# Fitting a minibinder to a GIY-YIG domain protein

A binding site that mixes nonpolar side chains, exposed backbone and positive charges poses a chemical problem: a binder has to cover the greasy parts while replacing the water it strips from the polar ones. The target here, a GIY-YIG domain-containing protein from Alphaproteobacteria, presented such a site. All structures and binding effects described here were predicted by computation, and none was measured.

Target sequence: MSRRFPFIAVYMMSSRPGGPLYTGVTADLNRRIYEHQSGLADGFTRKYNCKMLVWYEMHDLMGAAIQREKRIKKYPRRWKVNLIEAMNPEWRDLSETLWHN

Starting minibinder, 65 residues: MSEYEKQVAKLKSVFQNRKFSDSAKDAFEYLMNSKDEATFFSQYYQILEYLLEDDDDDDDDDDDE

Folding the sequences together gives this model.
């Protein structure tokens, strides 16, 4: 297999369209989403059953992703919803496109 | 011991017993598993700052749920 870039990303999870939102950052989005969907992650996503990936933003460097995640976590809910709807207006589970192959 | 190895050891001693949010844990492990010295130092300050600030009670987030 050719070199595969780790999927460094900032992301948001929810349980349903318009539902509760979890914001996180990860060095490997595919692994992190699998952990959320399998119930292995602790905290907010287990408590509210947030297993749908509703938004993400790829980054080349972990430091940049961290800064973005810190800003987004401080956003009011409506700003987070604006981010989601700009790319995913139907609140589809985007994890299905991550596993495209 | 190289400066890189000294910093890796120092961070491990300071942070290895700390309870992190999921995001902070990923950031810490990313830094500790850097593939080379250049990557480590390019990310060092941003990740260190995040680890020091992220343990300020943001596990459930204060995002108005």
């Amino acid at each position: 297999m050719s070199r595969r870039f780790p999927f460094i990303a900032v992301y948001m999870m929810s349980s349903r369209p318009g539902g509760p939102l979890y914001t996180g950052v990860t060095a490997d989005l595919n692994r992190r989403i699998y952990e959320h969907q399998s119930g292995l992650a602790d905290g907010f996503t287990r408590k509210y059953n947030c297993k749908m990936l509703v938004w993400y933003e790829m980054h080349d460097l972990m430091g940049a992703a961290i800064q973005r995640e810190k800003r987004i976590k401080k956003y009011p809910r409506r700003w987070k919803v604006n981010l989601i709807e700009a790319m995913n207006p139907e609140w589809r589970d985007l994890s299905e496109t991550l596993w495209h192959n | 011991m190289s400066e890189y190895e000294k910093q890796v050891a120092k961070l491990k001693s300071v942070f290895q017993n700390r309870k992190f949010s999921d995001s902070a844990k990923d950031a810490f492990e990313y830094l500790m598993n850097s593939k080379d010295e250049a990557t480590f130092f390019s990310q060092y300050y941003q990740i260190l700052e995040y680890l020091l600030e992220d343990d300020d009670d943001d596990d459930d987030d204060d995002d108005d749920e």

The binder met the target with its second and third helices. On helix 2, D22, S23 and D26 made hydrogen bonds to target R32, V25 and T26, respectively, while Y30 lay against target I8, A27 and M62. On helix 3, Q43, Q46, I47 and Y50 followed the target from L61 to K70, and E53 formed a salt bridge with target K70. An aspartate-rich tail ended the binder.

A script chose the changes, making each variant from the working design, the best sequence up to that point.

## S23A and D63H

The variant with S23A and D63H scored below the starting design. Alanine still touched target V25 but lacked the hydroxyl that had bonded to its backbone, and binder Y50 also lost contact with V25. Tail position 63 had no steady contact either way, so the missing hydrogen bond was the likelier cause.

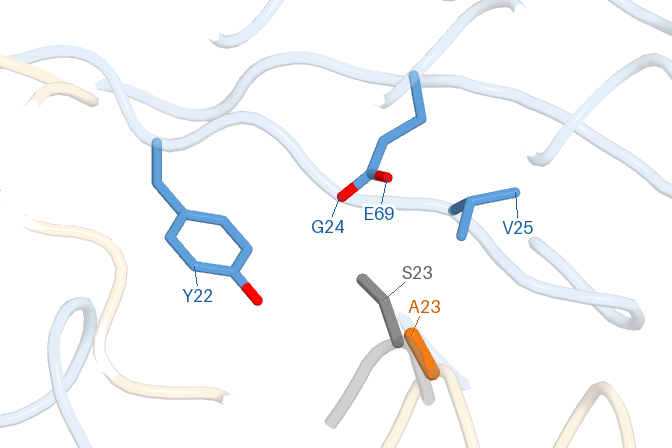
Binder S23A near target V25 and E69, with the old side chain gray, the new one orange and target residues blue. The close-ups each come from a single predicted structure, whose polar contacts are dashed; the text goes by what most predictions agree on, which may be fewer bonds.

## F20H and Q46E

With F20H and Q46E, predicted binding was essentially unchanged, and neither was kept. Binder loop position 20 had no lasting contact before or after. Glutamate at 46 rested on target G63 as the similarly sized glutamine had, suggesting that this spot tolerated a charge without rewarding it.

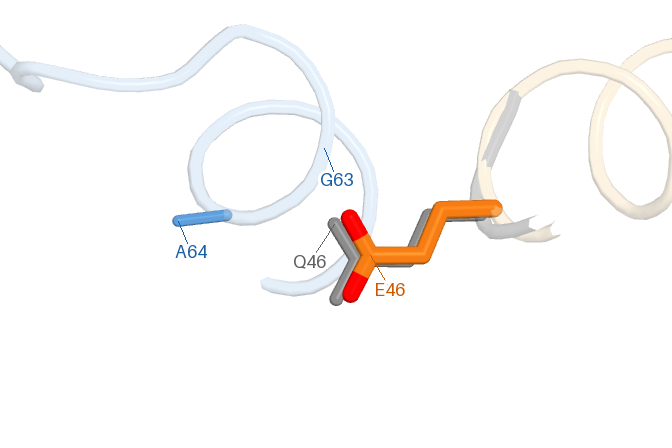
Binder Q46E beside target G63 and A64.

## S23I and E65Y

S23I and E65Y made the modelled interface deteriorate sharply and were discarded. The binder could not be placed reliably, leaving no new contacts to inspect. Binder E65 had made no steady contact, so suspicion fell on position 23, where a bulky, branched side chain replaced the small hydrogen-bonding partner of target V25.

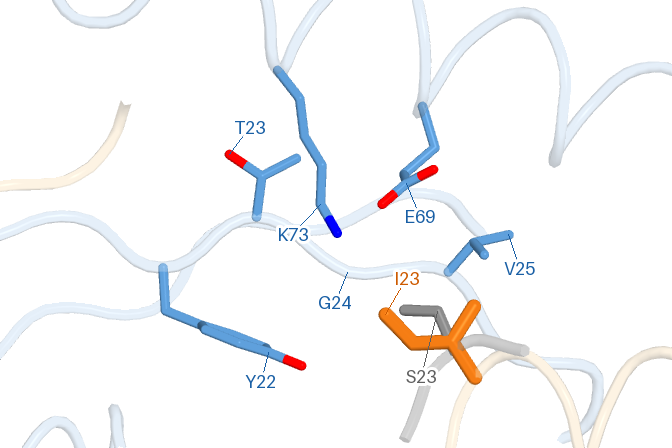
Binder S23I among target Y22, V25, E69 and K73.

## Q43E and Q46I

Q43E and Q46I improved predicted binding, and both entered the working design. Binder E43 kept glutamine's contact with target L61 and its hydrogen bonds to the backbone of M62 and G63. Those two residues began a target helix, where free backbone NH groups generally suit a negative charge. Binder I46 touched target I66 as well as G63, adding nonpolar contact. Either change could have supplied the gain.

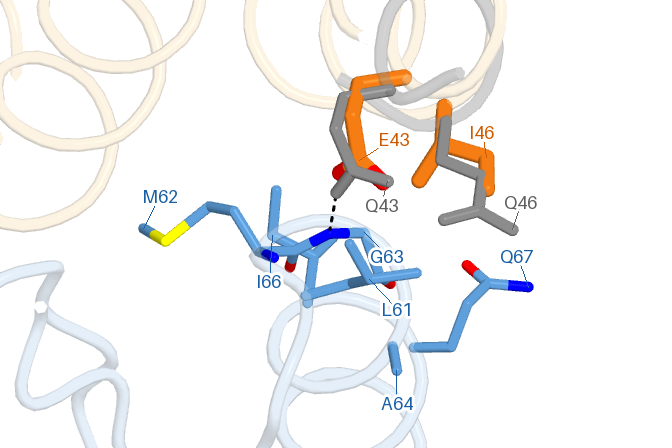
Binder Q43E and Q46I with target L61, M62, G63 and I66.

## E43L and E53I

Combining E43L with E53I greatly reduced predicted binding, so the working design stood. No dependable bound arrangement emerged. A leucine side chain could not accept hydrogen bonds from target M62 and G63, nor could isoleucine form a salt bridge with target K70. Losing polar anchors at both ends of the helix 3 contact plausibly unseated the binder.

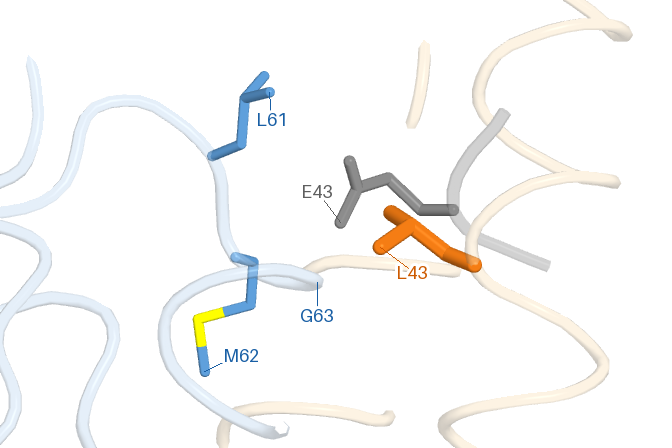
Binder E43L next to target L61, M62 and G63.

## D22E and S23T

The D22E and S23T variant scored far below the working design and was dropped. Its position on the target was uncertain. Binder D22 had lain against target R32, and S23 had bonded to the backbone of target V25. Threonine retained a hydroxyl but, like isoleucine, branched near the backbone and may have been too crowded. The longer glutamate could also have contributed.

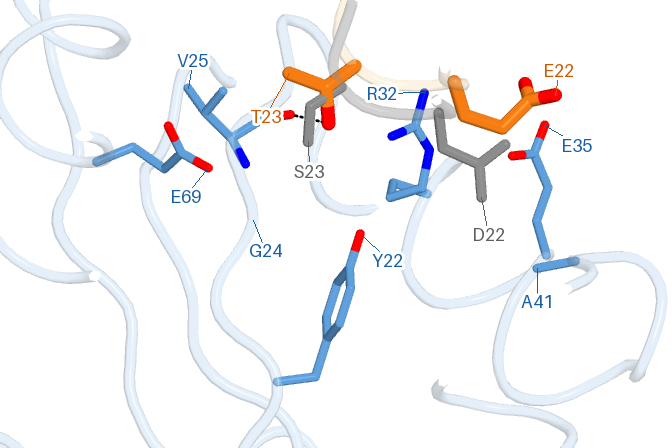
Binder S23T and D22E near target V25, R32 and E69.

## D59Y and D63Y

D59Y and D63Y left the modelled interaction about as strong as before, and the working design stayed as it was. In the binder's tail, Y63 reached target P20 and hydrogen-bonded to R16, whereas D63 had only grazed R77. Binder Y59, however, touched target F44 less than aspartate had, and binder S23, I46 and Y50 each lost some packing. Gains and losses may have cancelled.

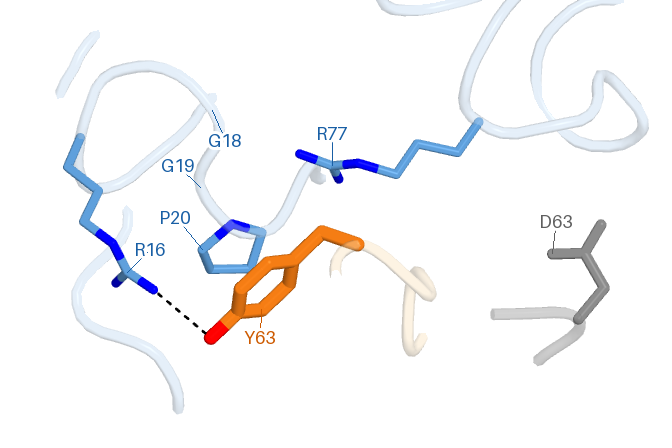
Binder D63Y near target R16, P20 and R77, with the old binder laid onto the new pose.

## E43N and I46D

Together, E43N and I46D were expected to hurt binding and were set aside. The shorter N43 still bonded to the backbone of target M62 and G63 but no longer lay against L61. Binder D46 exchanged contact with target I66 for a hydrogen bond to Q67. The added polar bond apparently did not repay the lost packing.

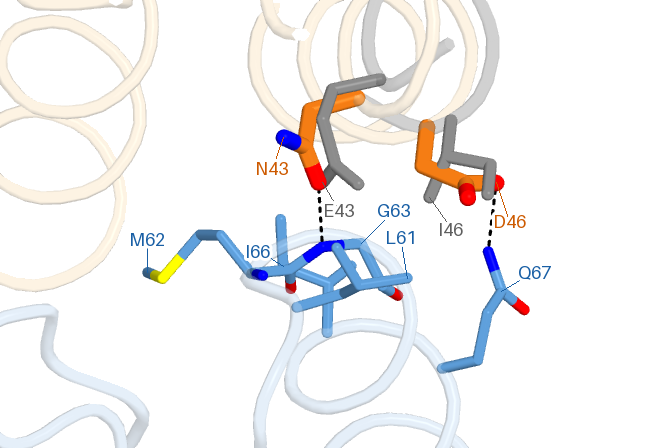
Binder I46D and E43N with target L61, G63, I66 and Q67.

## A9L, A38S, F41L and D58G

A variant carrying A9L, A38S, F41L and D58G scored about level with the working design and was not adopted. The first three positions had no steady target contact. In the tail, glycine gave up D58's packing against target Y22 and salt bridge to K73, but also removed a negative charge near target E69. That relief, with closer contact between binder A27 and target M62, may have offset the losses.

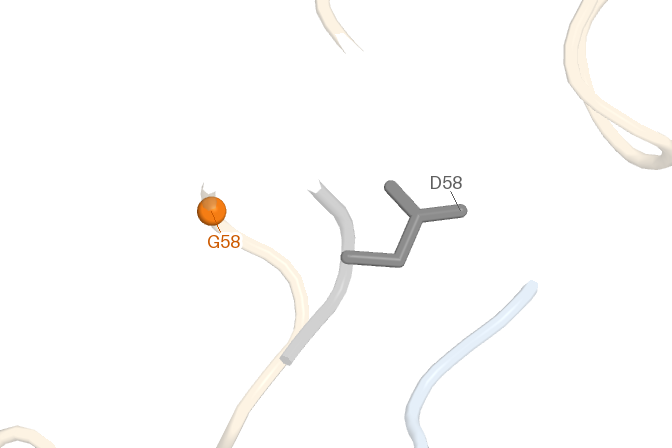
Binder D58G, with the old binder laid onto the new pose and no target residue near enough to draw.

## A27I and I46M

With A27I and I46M, the modelled interaction became much weaker, and both were rejected. No trustworthy pose remained to explain why. Binder A27 had only brushed target M62 and I66, while I46 had rested on G63 and I66. A larger residue and a longer one, converging on the same target helix, might have fitted poorly together.

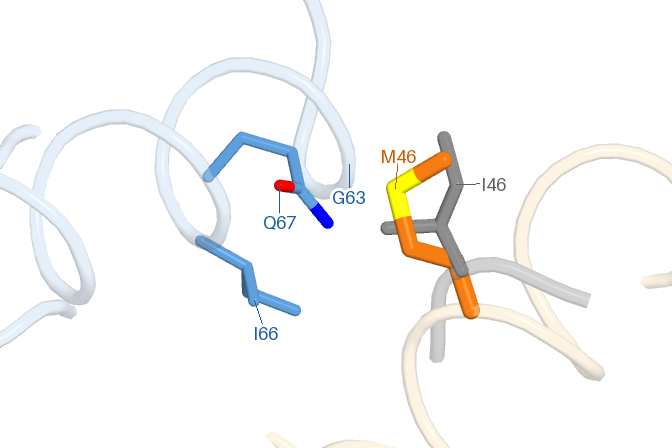
Binder I46M beside target G63, I66 and Q67.

## F41L and I46Q

F41L and I46Q left predicted binding about the same and were not retained. Binder position 41 still had no steady contact. Q46 lay against target G63 and Q67 instead of G63 and I66, and binder Y50 lost its packing against target E69. Since restoring glutamine cost so little, E43 probably mattered more than I46 in their earlier joint gain.

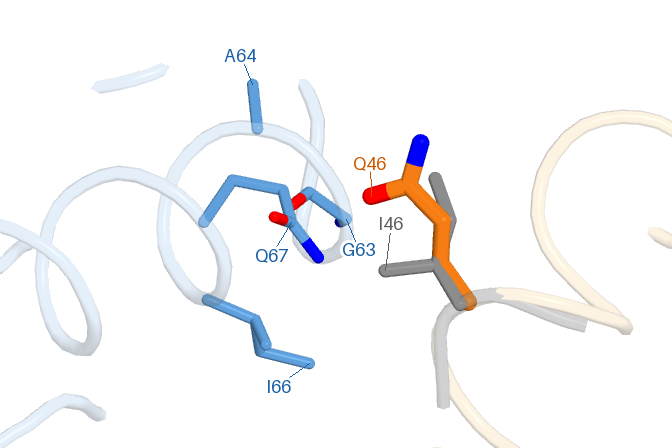
Binder I46Q with target G63, I66 and Q67.

## E43D, E49R, D61E and E65M

The modelled interface deteriorated with E43D, E49R, D61E and E65M, so none was carried forward. Binder D43 touched target M62 and bonded to the G63 backbone, but lost the L61 contact and the M62 hydrogen bond. Binder R49 put a positive charge near target K70, and S23 lost packing against target V25. Neither new tail residue held a contact. Shorter reach at 43 and repulsion at 49 were both plausible causes.

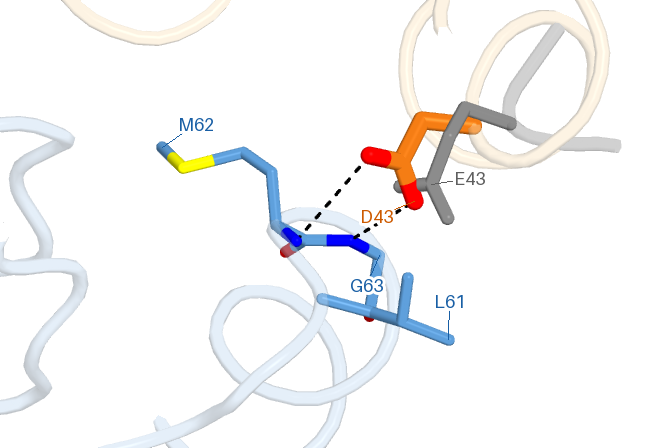
Binder E43D near target L61, M62 and G63.

## S34L, D59Y, D63Y and E65Q

S34L, D59Y, D63Y and E65Q strengthened the modelled interaction, and all four joined the working design. Binder Y63 settled on target P20, Y59 only skimmed target F44, and L34 and Q65 made no steady contact. Binder A27 now packed against target M62 and Y30 bonded to its backbone, although S23 and Y50 lost some packing. The two tail tyrosines alone had been neutral, so S34L or E65Q presumably contributed indirectly.

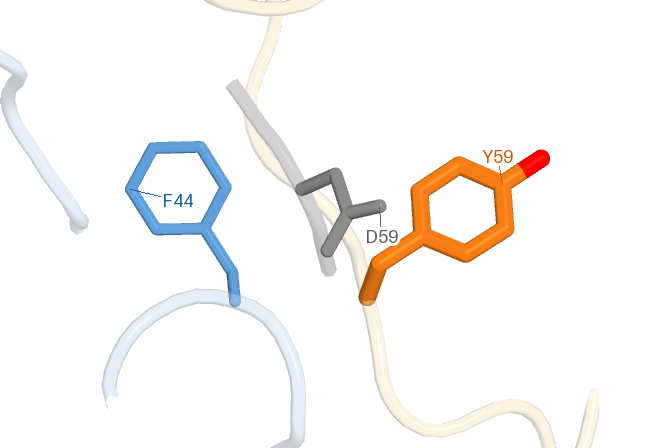
Binder D59Y beside target F44, with the old binder laid onto the new pose.

## K6R and D62Y

K6R with D62Y was expected neither to help nor to hurt, and the pair was left out. Binder position 6, on helix 1, held no target contact. Y62 traded aspartate's salt bridge to target K80 for packing against P20, F44 and Y48, while binder D22 gained packing against target R32. The exchange appeared roughly even.

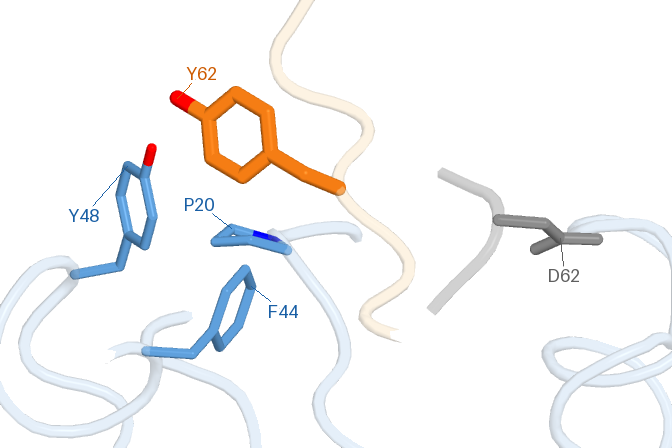
Binder D62Y with target P20, F44 and Y48, the old binder overlaid on the new pose.

## K35E and D62Y

Predicted binding was largely unchanged by K35E and D62Y, leaving the working design in place. Binder loop position 35 did not engage the target. Y62 again lost the salt bridge to target K80, but this time made a backbone hydrogen bond to target R77. Different placements of the same tyrosine suggested a mobile tail whose individual contacts deserved caution.

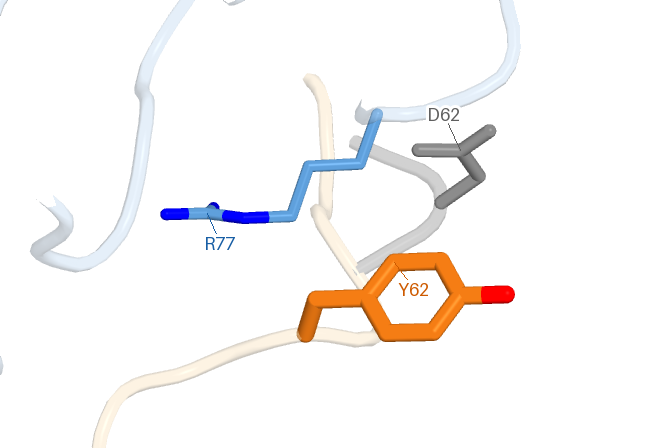
Binder D62Y near target R77, the old binder overlaid on the new pose.

## D26T and I46L

D26T and I46L reduced predicted binding and were not kept. Binder D26 had formed salt bridges with target R31 and R32 and hydrogen bonds to T26 and the A27 backbone. The short, neutral threonine merely rested against target T26 and A27. Binder L46 touched target G63 and Q67, as I46 did by then, which pointed to position 26 as the cause. Nearby contacts rearranged, including a new salt bridge from binder D22 to target R32, but evidently did not compensate.

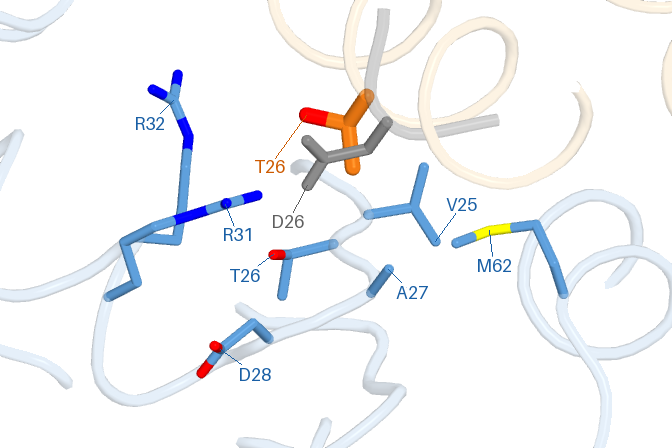
Binder D26T among target T26, A27, R31 and R32.

## A27I, I46Q, Y59D and Y63D

The combination of A27I, I46Q, Y59D and Y63D scored below the working design and was discarded. Binder I27 reached target V25 as well as M62, while Q46 touched only G63. In the tail, D59 bonded to the backbone of target F44, and D63 let go of P20. The binder shifted, losing hydrogen bonds from D22 and S23 and the salt bridge from D26 to target R31. Bulk at 27 may have displaced helix 2, consistent with the earlier A27I variant, though neither isolated it.

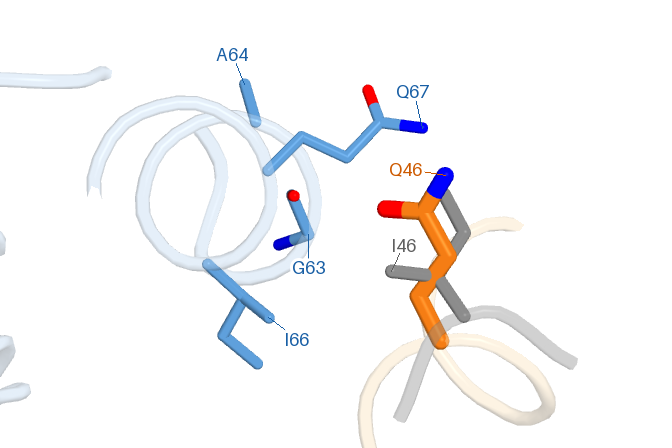
Binder I46Q beside target G63, A64, I66 and Q67.

## Q7K and A38S

With Q7K and A38S, the modelled interface improved, and both were kept. Neither binder position, on helices 1 and 3 respectively, had a steady target contact before or after, so the contacts did not explain the gain. A38S had appeared in a neutral variant, but alongside different changes, so Q7K could not be credited alone.

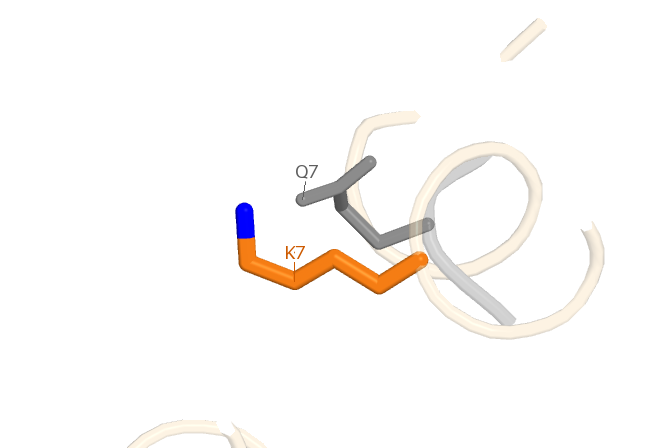
Binder Q7K, with no target residue near enough to draw.

## The resulting design

The best design overall carried Q7K, S34L, A38S, Q43E, Q46I, D59Y, D63Y and E65Q. It scored far above the start, and its interface was predicted with confidence.

Final sequence: MSEYEKKVAKLKSVFQNRKFSDSAKDAFEYLMNLKDESTFFSEYYIILEYLLEDDDDDYDDDYDQ

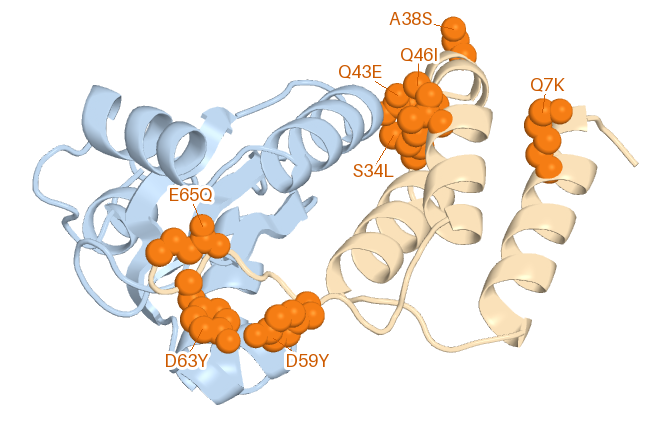
The whole final complex, with the target pale blue, the binder pale orange and side chains that differ from the start as orange spheres.

## What this target wanted from a binder

On binder helix 2, the predictions favored a small hydroxyl-bearing serine at 23 for the backbone of target V25, aspartate at 26 for target T26, R31 and R32, and a small alanine at 27 against target M62. Binder D22 and Y30 flanked them, meeting target R32 and M62, respectively.

On helix 3, they favored glutamate at 43, long enough to lie against target L61 while bonding to the backbone of M62 and G63. Binder position 46 tolerated isoleucine or glutamine. Nonpolar I47 and aromatic Y50, never varied, covered target M62, V25 and I66, with Y50 also bonding to target E69, while binder E53 paired with target K70.

The tail was more permissive. It ended with Y59 and Y63 against target F44, P20 and Y48, and D60 and D62 paired with target K80.

Because changes came in groups, the warnings remained inferences. The predictions argued against branched side chains at binder positions 23 and 27, losing the hydroxyl at 23 or the acids at 26 and 53, a shorter or nonpolar residue at 43, and a positive charge beside target K70.